Designing an antibody against a Halapricum desulfuricans regulator

A surface crowded with aspartate and glutamate holds water tightly, and a binder must make up for the water it displaces. This site poses that problem on a putative helix-turn-helix transcriptional regulator from Halapricum desulfuricans.

Target sequence: MAESTVSQRGWELVAEHDGMALVLGAIVELDPAESYTRAELADAAGMSLKDLYLSETITALTDIGLLDRDESDGEVTYAIDDDSPVYERAVGFEQALTE

Starting antibody Fv: VH: EVQLVESGGGLVQPGGSLRLSCAASGFYITNKVLNWVRQAPGKGLEWVGEIKYKLRGYTTHYAESVKGRFTISRDDSKNSLYLQMNSLKTEDTAVYYCARSKAPTKRKRSRNGYFAPWGQGTTVTVSS VL: DIVMTQTPLSLSVTPGQPASISCKSSQSLLDSYGRNLLNWVLQKPGQSPQRLIYEASNRDSGVPDRFSGSGSGTDFTLKISRVEAEDVGVYYCMQYYSGITFGQGTKLEIK

Predicted starting complex, target first:
């Protein structure tokens, strides 16, 4: 009973959404001071917009608070929440792998 | 928990040099703007300078009072910020704080313009 | 540089009474997205500064609702509806529109 449900659930989230690993990798490389359309996120992740949409990855990342959806200009954009715990761990994971 | 810890303060003569460090824990500095702020004894807060992150070219900006004498640098792999102070003057006597900030996003929905956390400070005394 | 001017520089308040601090900037802090790039910061005696209000009017997490920020452009106000003993310290406004500058500080004391 000592195992963390958060760590098990977290990797299940990545496994449940096609392209989640690609999108997370892109997010840690993108400038968090900018906002991005779905098409821009797909391009950054090396995915087609159709595949990104069908995977529901953007919705999942928004639900956990990594992305923040904005539609105030009649165009839907997403900002990266660089203060979120998921963002911080993703940055740390990437640094550990590339060092 | 999110922390910034300054070190390297001390007593130094006018014209001397000193290097301050700021270690971050509980968050990564990789995509954050970092700042030095100082407070002379009995005085208010004075911004010293900033250093931006890699995607913004690691550019630095300085208050006029320290320009040309102080250099801000960072080492993202060590999660640390530095202040190299040269040609020190008695007017540089202060408690030095590091602080995290970021530029607001370009979209209407704000991502909080943080100027938090603040470190506990390290004291620099410049006197003969 | 954007100059930030606070008034008053010192304030002595009877507990339970309101307090008001004014901050004026030498140029507008309103960005093209309608945000006022101004924070209020409190430094309690013997402590590091801490943020109270961001973007002129938003309370930081854990800040009591007796603190409120208002204003836009060049004129900003921090209000404390009922001052308590724990509110003692020096209050600074700070701008982050272009570089970073602080007001002179307002020392709040209890009568």
């Amino acid at each position: 009973m000592a195992e963390s449900t958060v760590s098990q659930r977290g990797w299940e989230l990545v496994a449940e959404h096609d392209g989640m690993a690609l999108v997370l990798g892109a997010i840690v490389e993108l400038d968090p001071a900018e906002s991005y359309t779905r098409a821009e996120l797909a391009d950054a992740a090396g995915m087609s917009l159709k595949d990104l949409y069908l995977s529901e990855t953007i919705t999942a990342l928004t639900d956990i608070g990594l992305l923040d959806r904005d539609e105030s200009d009649g165009e839907v954009t997403y900002a990266i929440d660089d203060d979120s715990p998921v963002y911080e761990r993703a940055v740390g994971f990437e640094q550990a792998l590339t060092e | 928990e999110v922390q910034l810890v300054e070190s390297g303060g001390g007593l130094v003569q006018p014209g001397g040099s000193l290097r301050l460090s700021c270690a971050a824990s509980g968050f990564y500095i990789t995509n954050k703007v970092l700042n030095w702020v100082r407070q002379a004894p009995g005085k208010g807060l004075e911004w010293v300078g900033e250093i931006k992150y890699k995607l913004r070219g690691y550019t630095t900006h300085y208050a006029e009072s320290v320009k040309g004498r102080f250099t801000i640098s960072r080492d993202d792999s060590k999660n640390s910020l530095y202040l190299q102070m040269n040609s020190l003057k008695t007017e540089d006597t202060a408690v030095y704080y590091c602080a995290r900030s970021k530029a607001p996003t370009k979209r209407k929905r704000s991502r909080n313009g943080y100027f938090a956390p603040w470190g506990q400070g390290t004291t620099v005394t410049v006197s003969s | 540089d954007i100059v930030m001017t606070q008034t008053p520089l010192s304030l002595s308040v009877t507990p339970g009474q309101p307090a008001s601090i004014s901050c004026k900037s030498s140029q507008s802090l309103l960005d093209s997205y309608g945000r006022n790039l101004l924070n209020w910061v409190l430094q309690k005696p013997g402590q590091s500064p801490q943020r109270l209000i961001y973007e002129a009017s938003n309370r930081d997490s854990g800040v009591p609702d007796r603190f409120s920020g208002s204003g836009s452009g060049t004129d900003f106000t921090l209000k404390i509806s009922r001052v308590e003993a724990e509110d003692v310290g020096v209050y600074y406004c700070m701008q982050y529109y272009s570089g970073i500058t602080f007001g002179q500080g307002t020392k709040l004391e209890i009568k």

HC and LC denote the binder's heavy and light chains, each numbered sequentially. Each mutant is built on the template, the best design so far, and compared with it. All structures and binding verdicts are computed predictions, untested by experiment.

1. HC Tyr114, in CDR-H3, rests against target Asp83. Is Y114P predicted to be a help, a hindrance, or neither? A help, and this mutant becomes the template. Proline makes no lasting target contact, but HC Asn112 now meets Asp83, while HC Tyr28 stops packing against target Glu88. The benefit may be indirect, through loop shape.

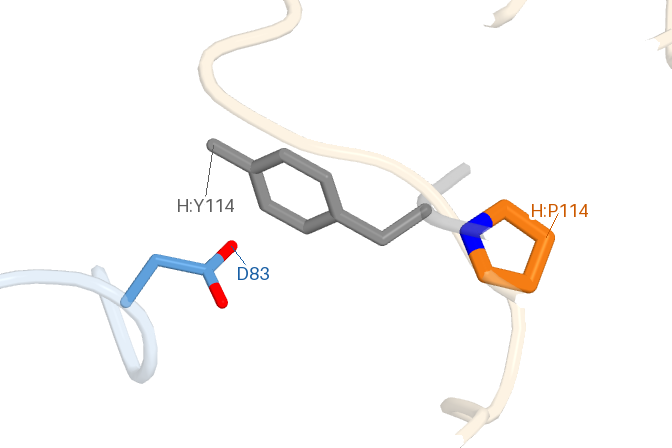
HC Y114P is shown near target Asp83, with the old side chain gray, the new one orange and the target blue. Only one of the repeated predictions is pictured each time, with dashes for its possible hydrogen bonds; some don't hold up in repeat predictions, and the text doesn't count them.

2. HC Asn31, in CDR-H1, touches target Pro32 and hydrogen-bonds to Tyr87 and the Val28 backbone. With N31H, is the modelled complex more or less stable? About equally stable, so the template stays. Histidine loses the backbone bond but keeps the other contacts, which apparently suffice.

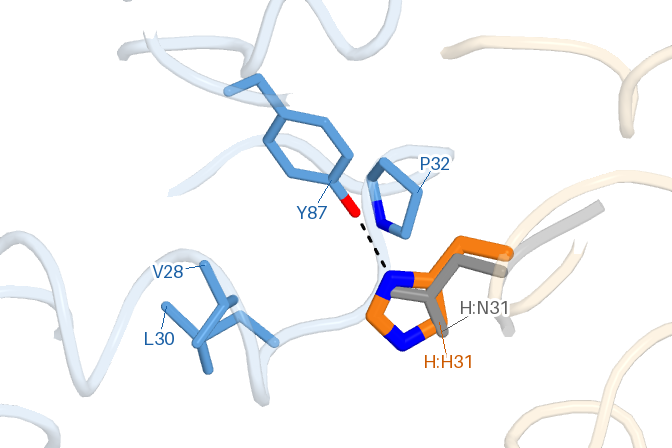
HC N31H is shown with target Val28, Pro32 and Tyr87.

3. HC Leu55, in CDR-H2, lies against target Asp31. Does L55N make predicted binding less effective? No, more effective, and the swap is kept. Asparagine holds that contact and adds a hydrogen bond to the target's Glu29 backbone, a likely advantage of an amide over a hydrocarbon.

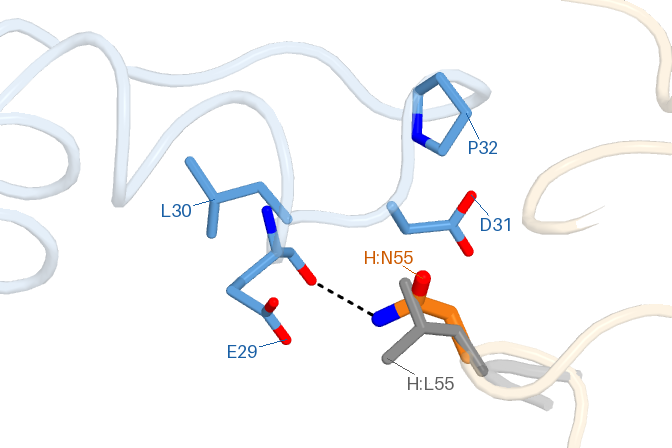
HC L55N is shown with target Glu29 and Asp31.

4. In CDR-H3, HC Lys106 forms a salt bridge with target Glu34 and a backbone hydrogen bond with Ala33; HC Lys108 grazes target Asp70 and Ser72. Does K106W with K108L help, hurt, or do neither? It hurts predicted binding greatly and is dropped. Tryptophan instead bonds to target Ser35 and lies against Asp68, Asp70 and Ala79, while leucine finds no steady partner. HC Arg107 also loses its bridges to target Asp82 and Asp83. The new packing probably cannot replace the charge pairing.

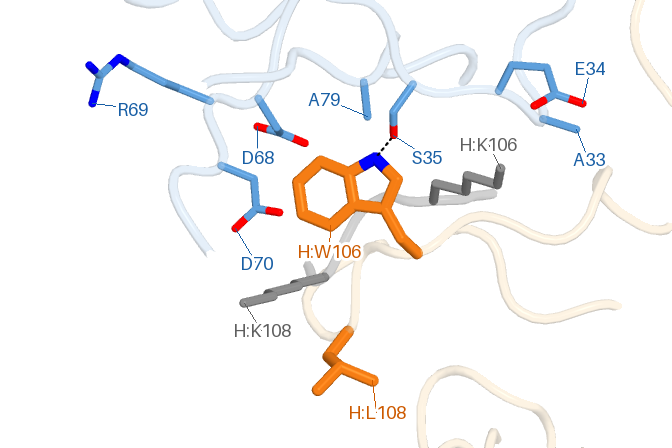
HC K106W and K108L are shown with target Glu34, Ser35, Asp68 and Asp70.

5. HC Asn55 bonds to the target's Glu29 backbone, and HC Arg107, in CDR-H3, bridges target Asp81, Asp82 and Asp83. What is the verdict on N55M with R107Y? A large predicted hindrance, so neither is kept. Methionine lies along target residues 29 to 31, and tyrosine preserves arginine's packing against target Asp68, Ala79 and Asp81. The lost polar bonds probably matter, though neither swap is isolated.

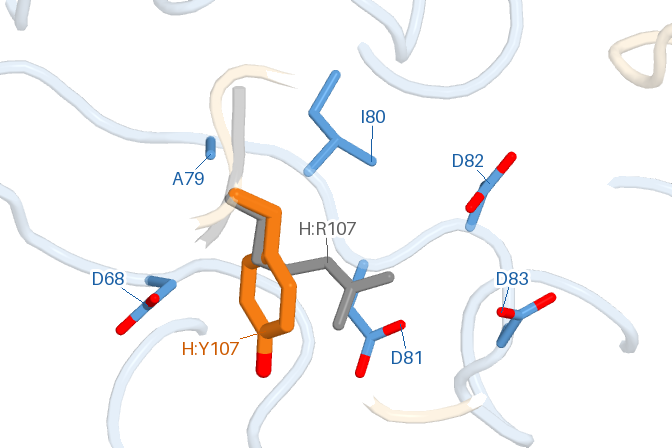
HC R107Y is shown with target Asp68, Asp81, Asp82 and Asp83.

6. HC Arg56, in CDR-H2, bridges target Asp31 and Glu34; HC Thr105, in CDR-H3, touches target Ala33. Do R56Y and T105E leave the complex more or less stable? About equally stable in the prediction, and the template stands. Tyrosine packs against and hydrogen-bonds to Asp31. Glutamate sits near the like charge of target Asp82, and HC Lys102 loses its salt bridges. The contacts do not explain why this costs so little.

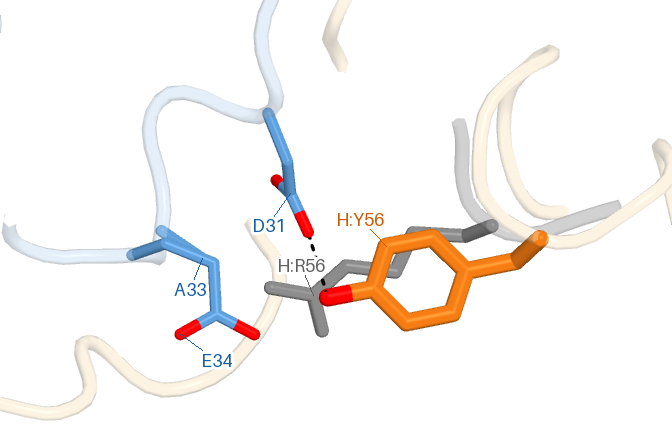
HC R56Y is shown with target Asp31 and Glu34.

7. HC Asn55 touches target Asp31 while bonding to the Glu29 backbone. Does N55D render the binder less effective? Yes, predicted binding weakens, so asparagine stays. Aspartate bonds to the Asp31 backbone instead, but brings a negative charge beside that residue. With size almost unchanged, repulsion and the lost amide donor are the likely causes.

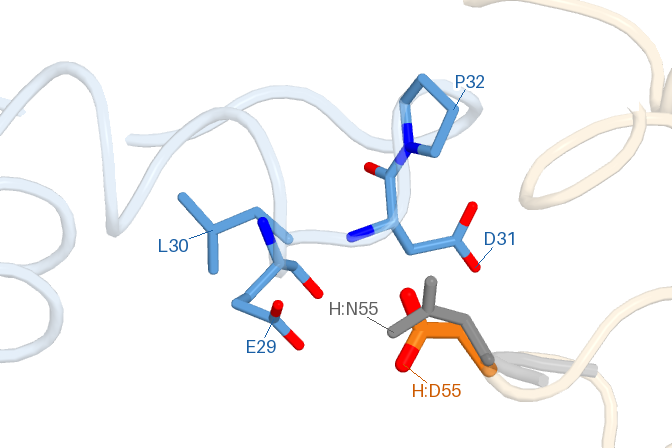
HC N55D is shown with target Glu29 and Asp31.

8. HC Tyr53, in CDR-H2, hydrogen-bonds to target Asp31 and covers it and Pro32. HC Arg111, in CDR-H3, bridges target Asp81 and touches Asp83 and Ser84. Is Y53H with R111N helpful, harmful, or neutral? Harmful to predicted binding, and the pair is dropped. Histidine bonds to Asp31 and asparagine to Asp81, but the packing goes, as do the HC Arg107 bridges to target Asp82 and Asp83. Any of these losses could contribute.

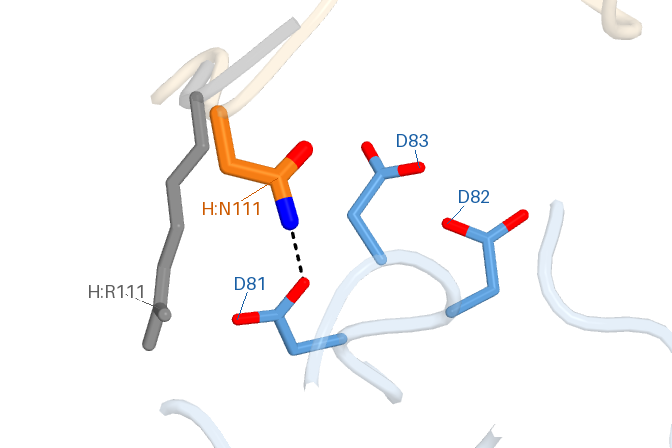
HC R111N is shown with target Asp81 and Asp83, the old binder laid onto the new pose.

9. HC Tyr53 covers target Asp31 and Pro32, while HC Arg107 pairs with target Asp81 through Asp83. Are Y53M and R107L together a help, a hindrance, or neither? A major hindrance in the model; the template is unchanged. Methionine has no steady contact, and HC Asn31 slips off Pro32. Leucine packs where arginine did but cannot form salt bridges, suggesting that filling this space is not enough.

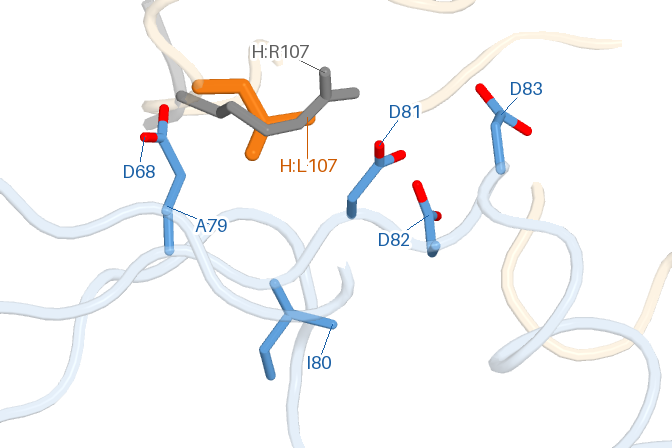
HC R107L is shown with target Asp68, Ala79, Ile80 and Asp81.

10. HC Asn31 bonds to target Val28 and Tyr87, and HC Arg56 pairs with target Asp31 and Glu34. Is the complex more or less stable with N31D and R56S? Far less stable, as computed, so both are discarded. Aspartate touches Tyr87 without the hydrogen bond and lies near target Asp82; serine only brushes Asp31. Adding an acid while removing a base probably suits this negative surface poorly.

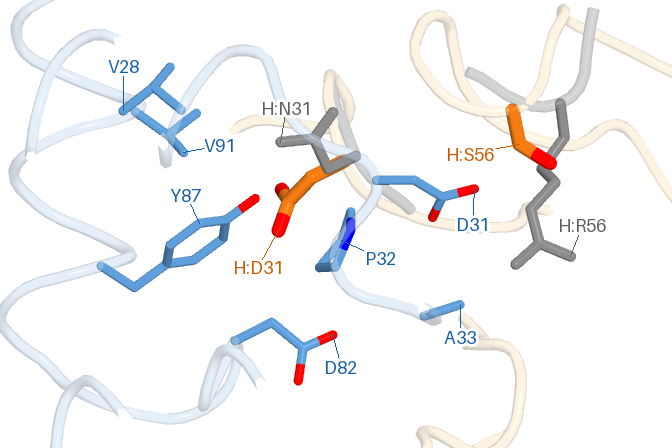
HC N31D and R56S are shown with target Asp31, Asp82 and Tyr87.

11. HC Tyr28, in CDR-H1, lies on a target helix at Val91, Gly92 and Gln95; HC Thr105 touches target Ala33. Do Y28W and T105S make the binder less effective? No, its predicted binding is about equal, and the template stays. Tryptophan covers the same patch, though the backbone bond to target Glu88 goes, and serine skims Pro32 and Ala33 on the target. Either aromatic side chain seems to fit.

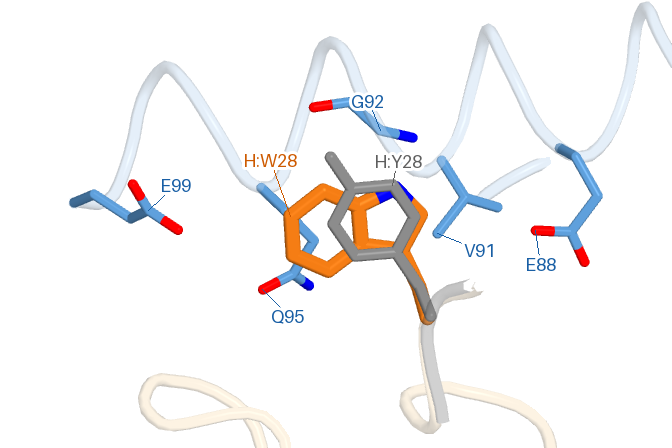
HC Y28W is shown with target Val91, Gly92 and Gln95.

12. In CDR-H1, HC Thr30 hydrogen-bonds to target Gln95, and HC Lys32 bridges target Glu88. Does T30I with K32R help, hurt, or do neither? It helps predicted binding, and both swaps enter the template. Isoleucine only grazes target Val91 and Gln95. Arginine keeps Glu88 and adds a salt bridge to target Asp82 and a hydrogen bond to its backbone. Its broad guanidinium group may explain the gain, but the swaps are not tested separately.

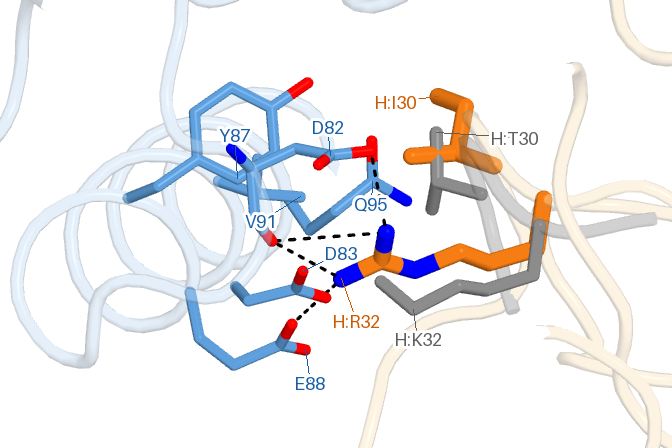
HC T30I and K32R are shown with target Asp82, Glu88 and Gln95.

13. HC Tyr53 and HC Arg56 both engage target Asp31, and the arginine also reaches Glu34. What is the verdict on Y53P with R56N? A severe predicted hindrance, and neither is kept. Proline loses steady contact, while asparagine offers Asp31 a hydrogen bond. Giving up ring packing and charge pairing together probably loosens CDR-H2, and proline may also distort it.

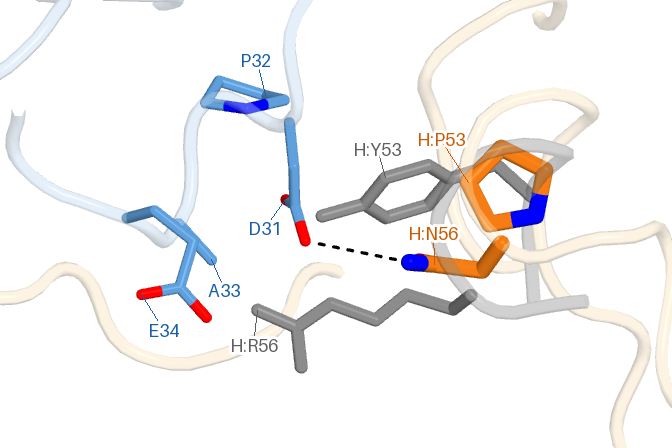
HC Y53P and R56N are shown with target Asp31, Pro32 and Glu34.

14. HC Asn55 bonds to the target's Glu29 backbone, and HC Lys106 pairs with target Glu34. Do N55V and K106T make the modelled complex more or less stable? Less stable, so the template holds. Valine merely touches target Asp31, and threonine trades the salt bridge for hydrogen bonds to target Ser35. HC Arg107 also releases target Asp83. The new bonds apparently fall short of those lost.

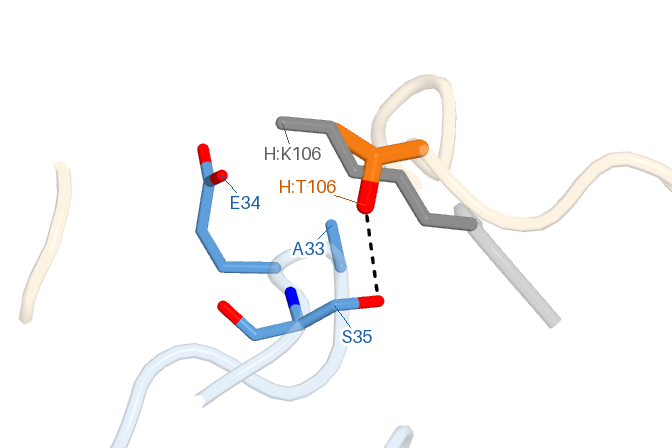
HC K106T is shown with target Ala33, Glu34 and Ser35.

15. HC Asn55 contacts target Glu29 and Asp31, and HC Thr105 rests on target Ala33. Do N55L and T105K render the binder less effective? Yes, in the prediction, and both are dropped. Leucine keeps packing but loses the backbone bond. Lysine bridges target Asp82, while HC Arg107 exchanges its bridges to target Asp81 and Asp82 for Asp68. Mutant 3 points to leucine as a cost, and the added charge may only reshuffle partners.

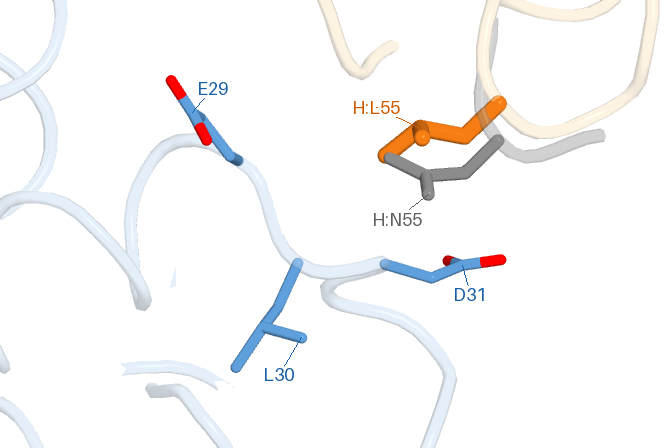
HC N55L is shown with target Glu29, Leu30 and Asp31.

16. HC Arg111 bridges target Asp81 and touches Asp83, whereas HC Pro114 has no steady target partner. Is R111S with P114Y helpful, harmful, or neutral? Helpful to predicted binding, and this becomes the template. Serine hydrogen-bonds to Asp83, and the restored tyrosine makes no lasting contact. HC Arg107 trades target Asp82 for Asp68, HC Lys108 settles against target Asp70, and HC Phe27 meets target Glu88. Since proline is favored in mutant 1, the gain may come from serine or from the combination reseating the loop.

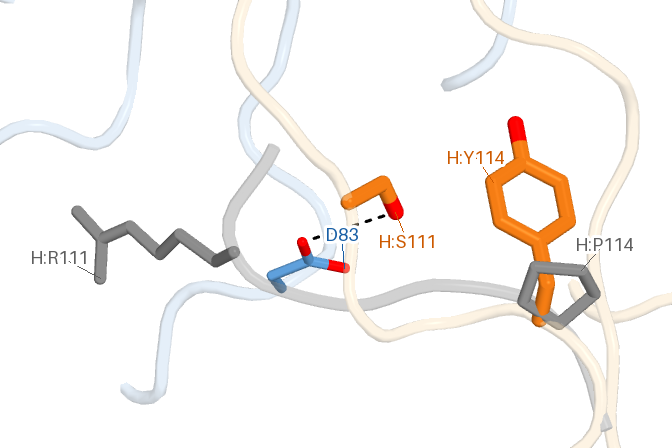
HC R111S and P114Y are shown with target Asp83, the old binder laid onto the new pose.

17. HC Ser110, in CDR-H3, only brushes target Asp83. Is S110N a help, a hindrance, or neither? Neither, really, for predicted binding, so serine stays. Asparagine is just as peripheral, which probably explains the result.

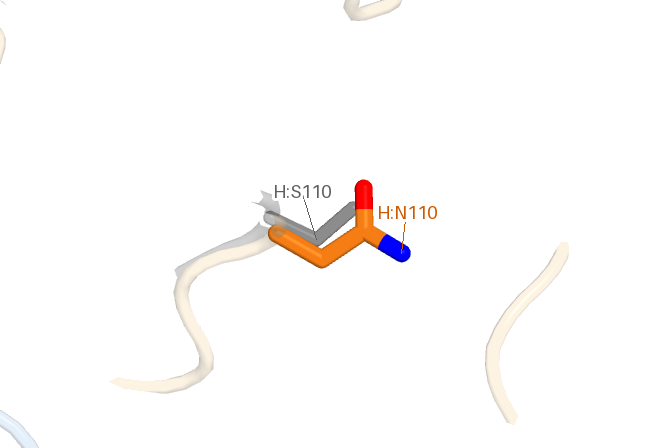
HC S110N is shown with no target residue close enough to draw.

The best design is mutant 16, predicted to bind far better than the start and with a confidently modelled interface. It carries HC T30I, K32R, L55N and R111S, with tyrosine back at HC position 114. The LC is unchanged and makes no steady target contact.

Final sequence: VH: EVQLVESGGGLVQPGGSLRLSCAASGFYIINRVLNWVRQAPGKGLEWVGEIKYKNRGYTTHYAESVKGRFTISRDDSKNSLYLQMNSLKTEDTAVYYCARSKAPTKRKRSSNGYFAPWGQGTTVTVSS VL: DIVMTQTPLSLSVTPGQPASISCKSSQSLLDSYGRNLLNWVLQKPGQSPQRLIYEASNRDSGVPDRFSGSGSGTDFTLKISRVEAEDVGVYYCMQYYSGITFGQGTKLEIK

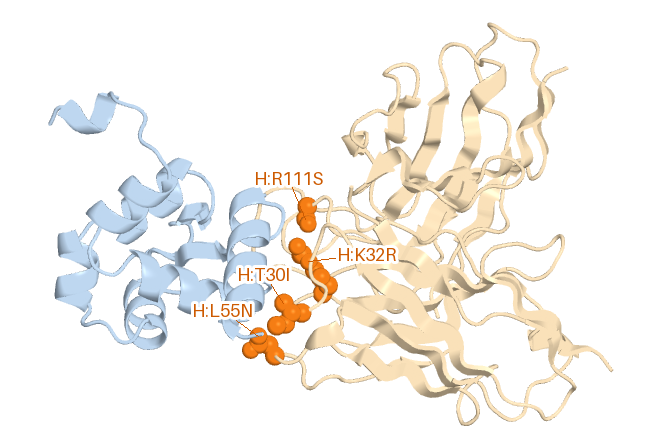
The final complex shows the target in pale blue, the binder in pale orange and the side chains that differ from the start as orange spheres.

For this target, the predictions favor well-placed positive charges: HC Arg32 between target Asp82 and Glu88, HC Lys106 at target Glu34, and HC Arg107 among target Asp68, Asp81 and Asp83, supported by HC Lys102, Lys108 and Arg109. HC Arg56 pairs with target Asp31 and Glu34, although tyrosine is tolerated there alongside T105E. More charge is not always favored, since a small hydroxyl side chain serves at HC 111.

The predictions also favor neutral hydrogen-bond donors at HC 31 and 55, especially Asn55, and aromatic side chains at HC 28 and 53, with Tyr53 both covering and bonding to target Asp31. They disfavor acids at HC 31 or 55, hydrophobic residues at HC 55, and mutants that give up HC Tyr53, Lys106 or Arg107, although much of that evidence comes from paired swaps.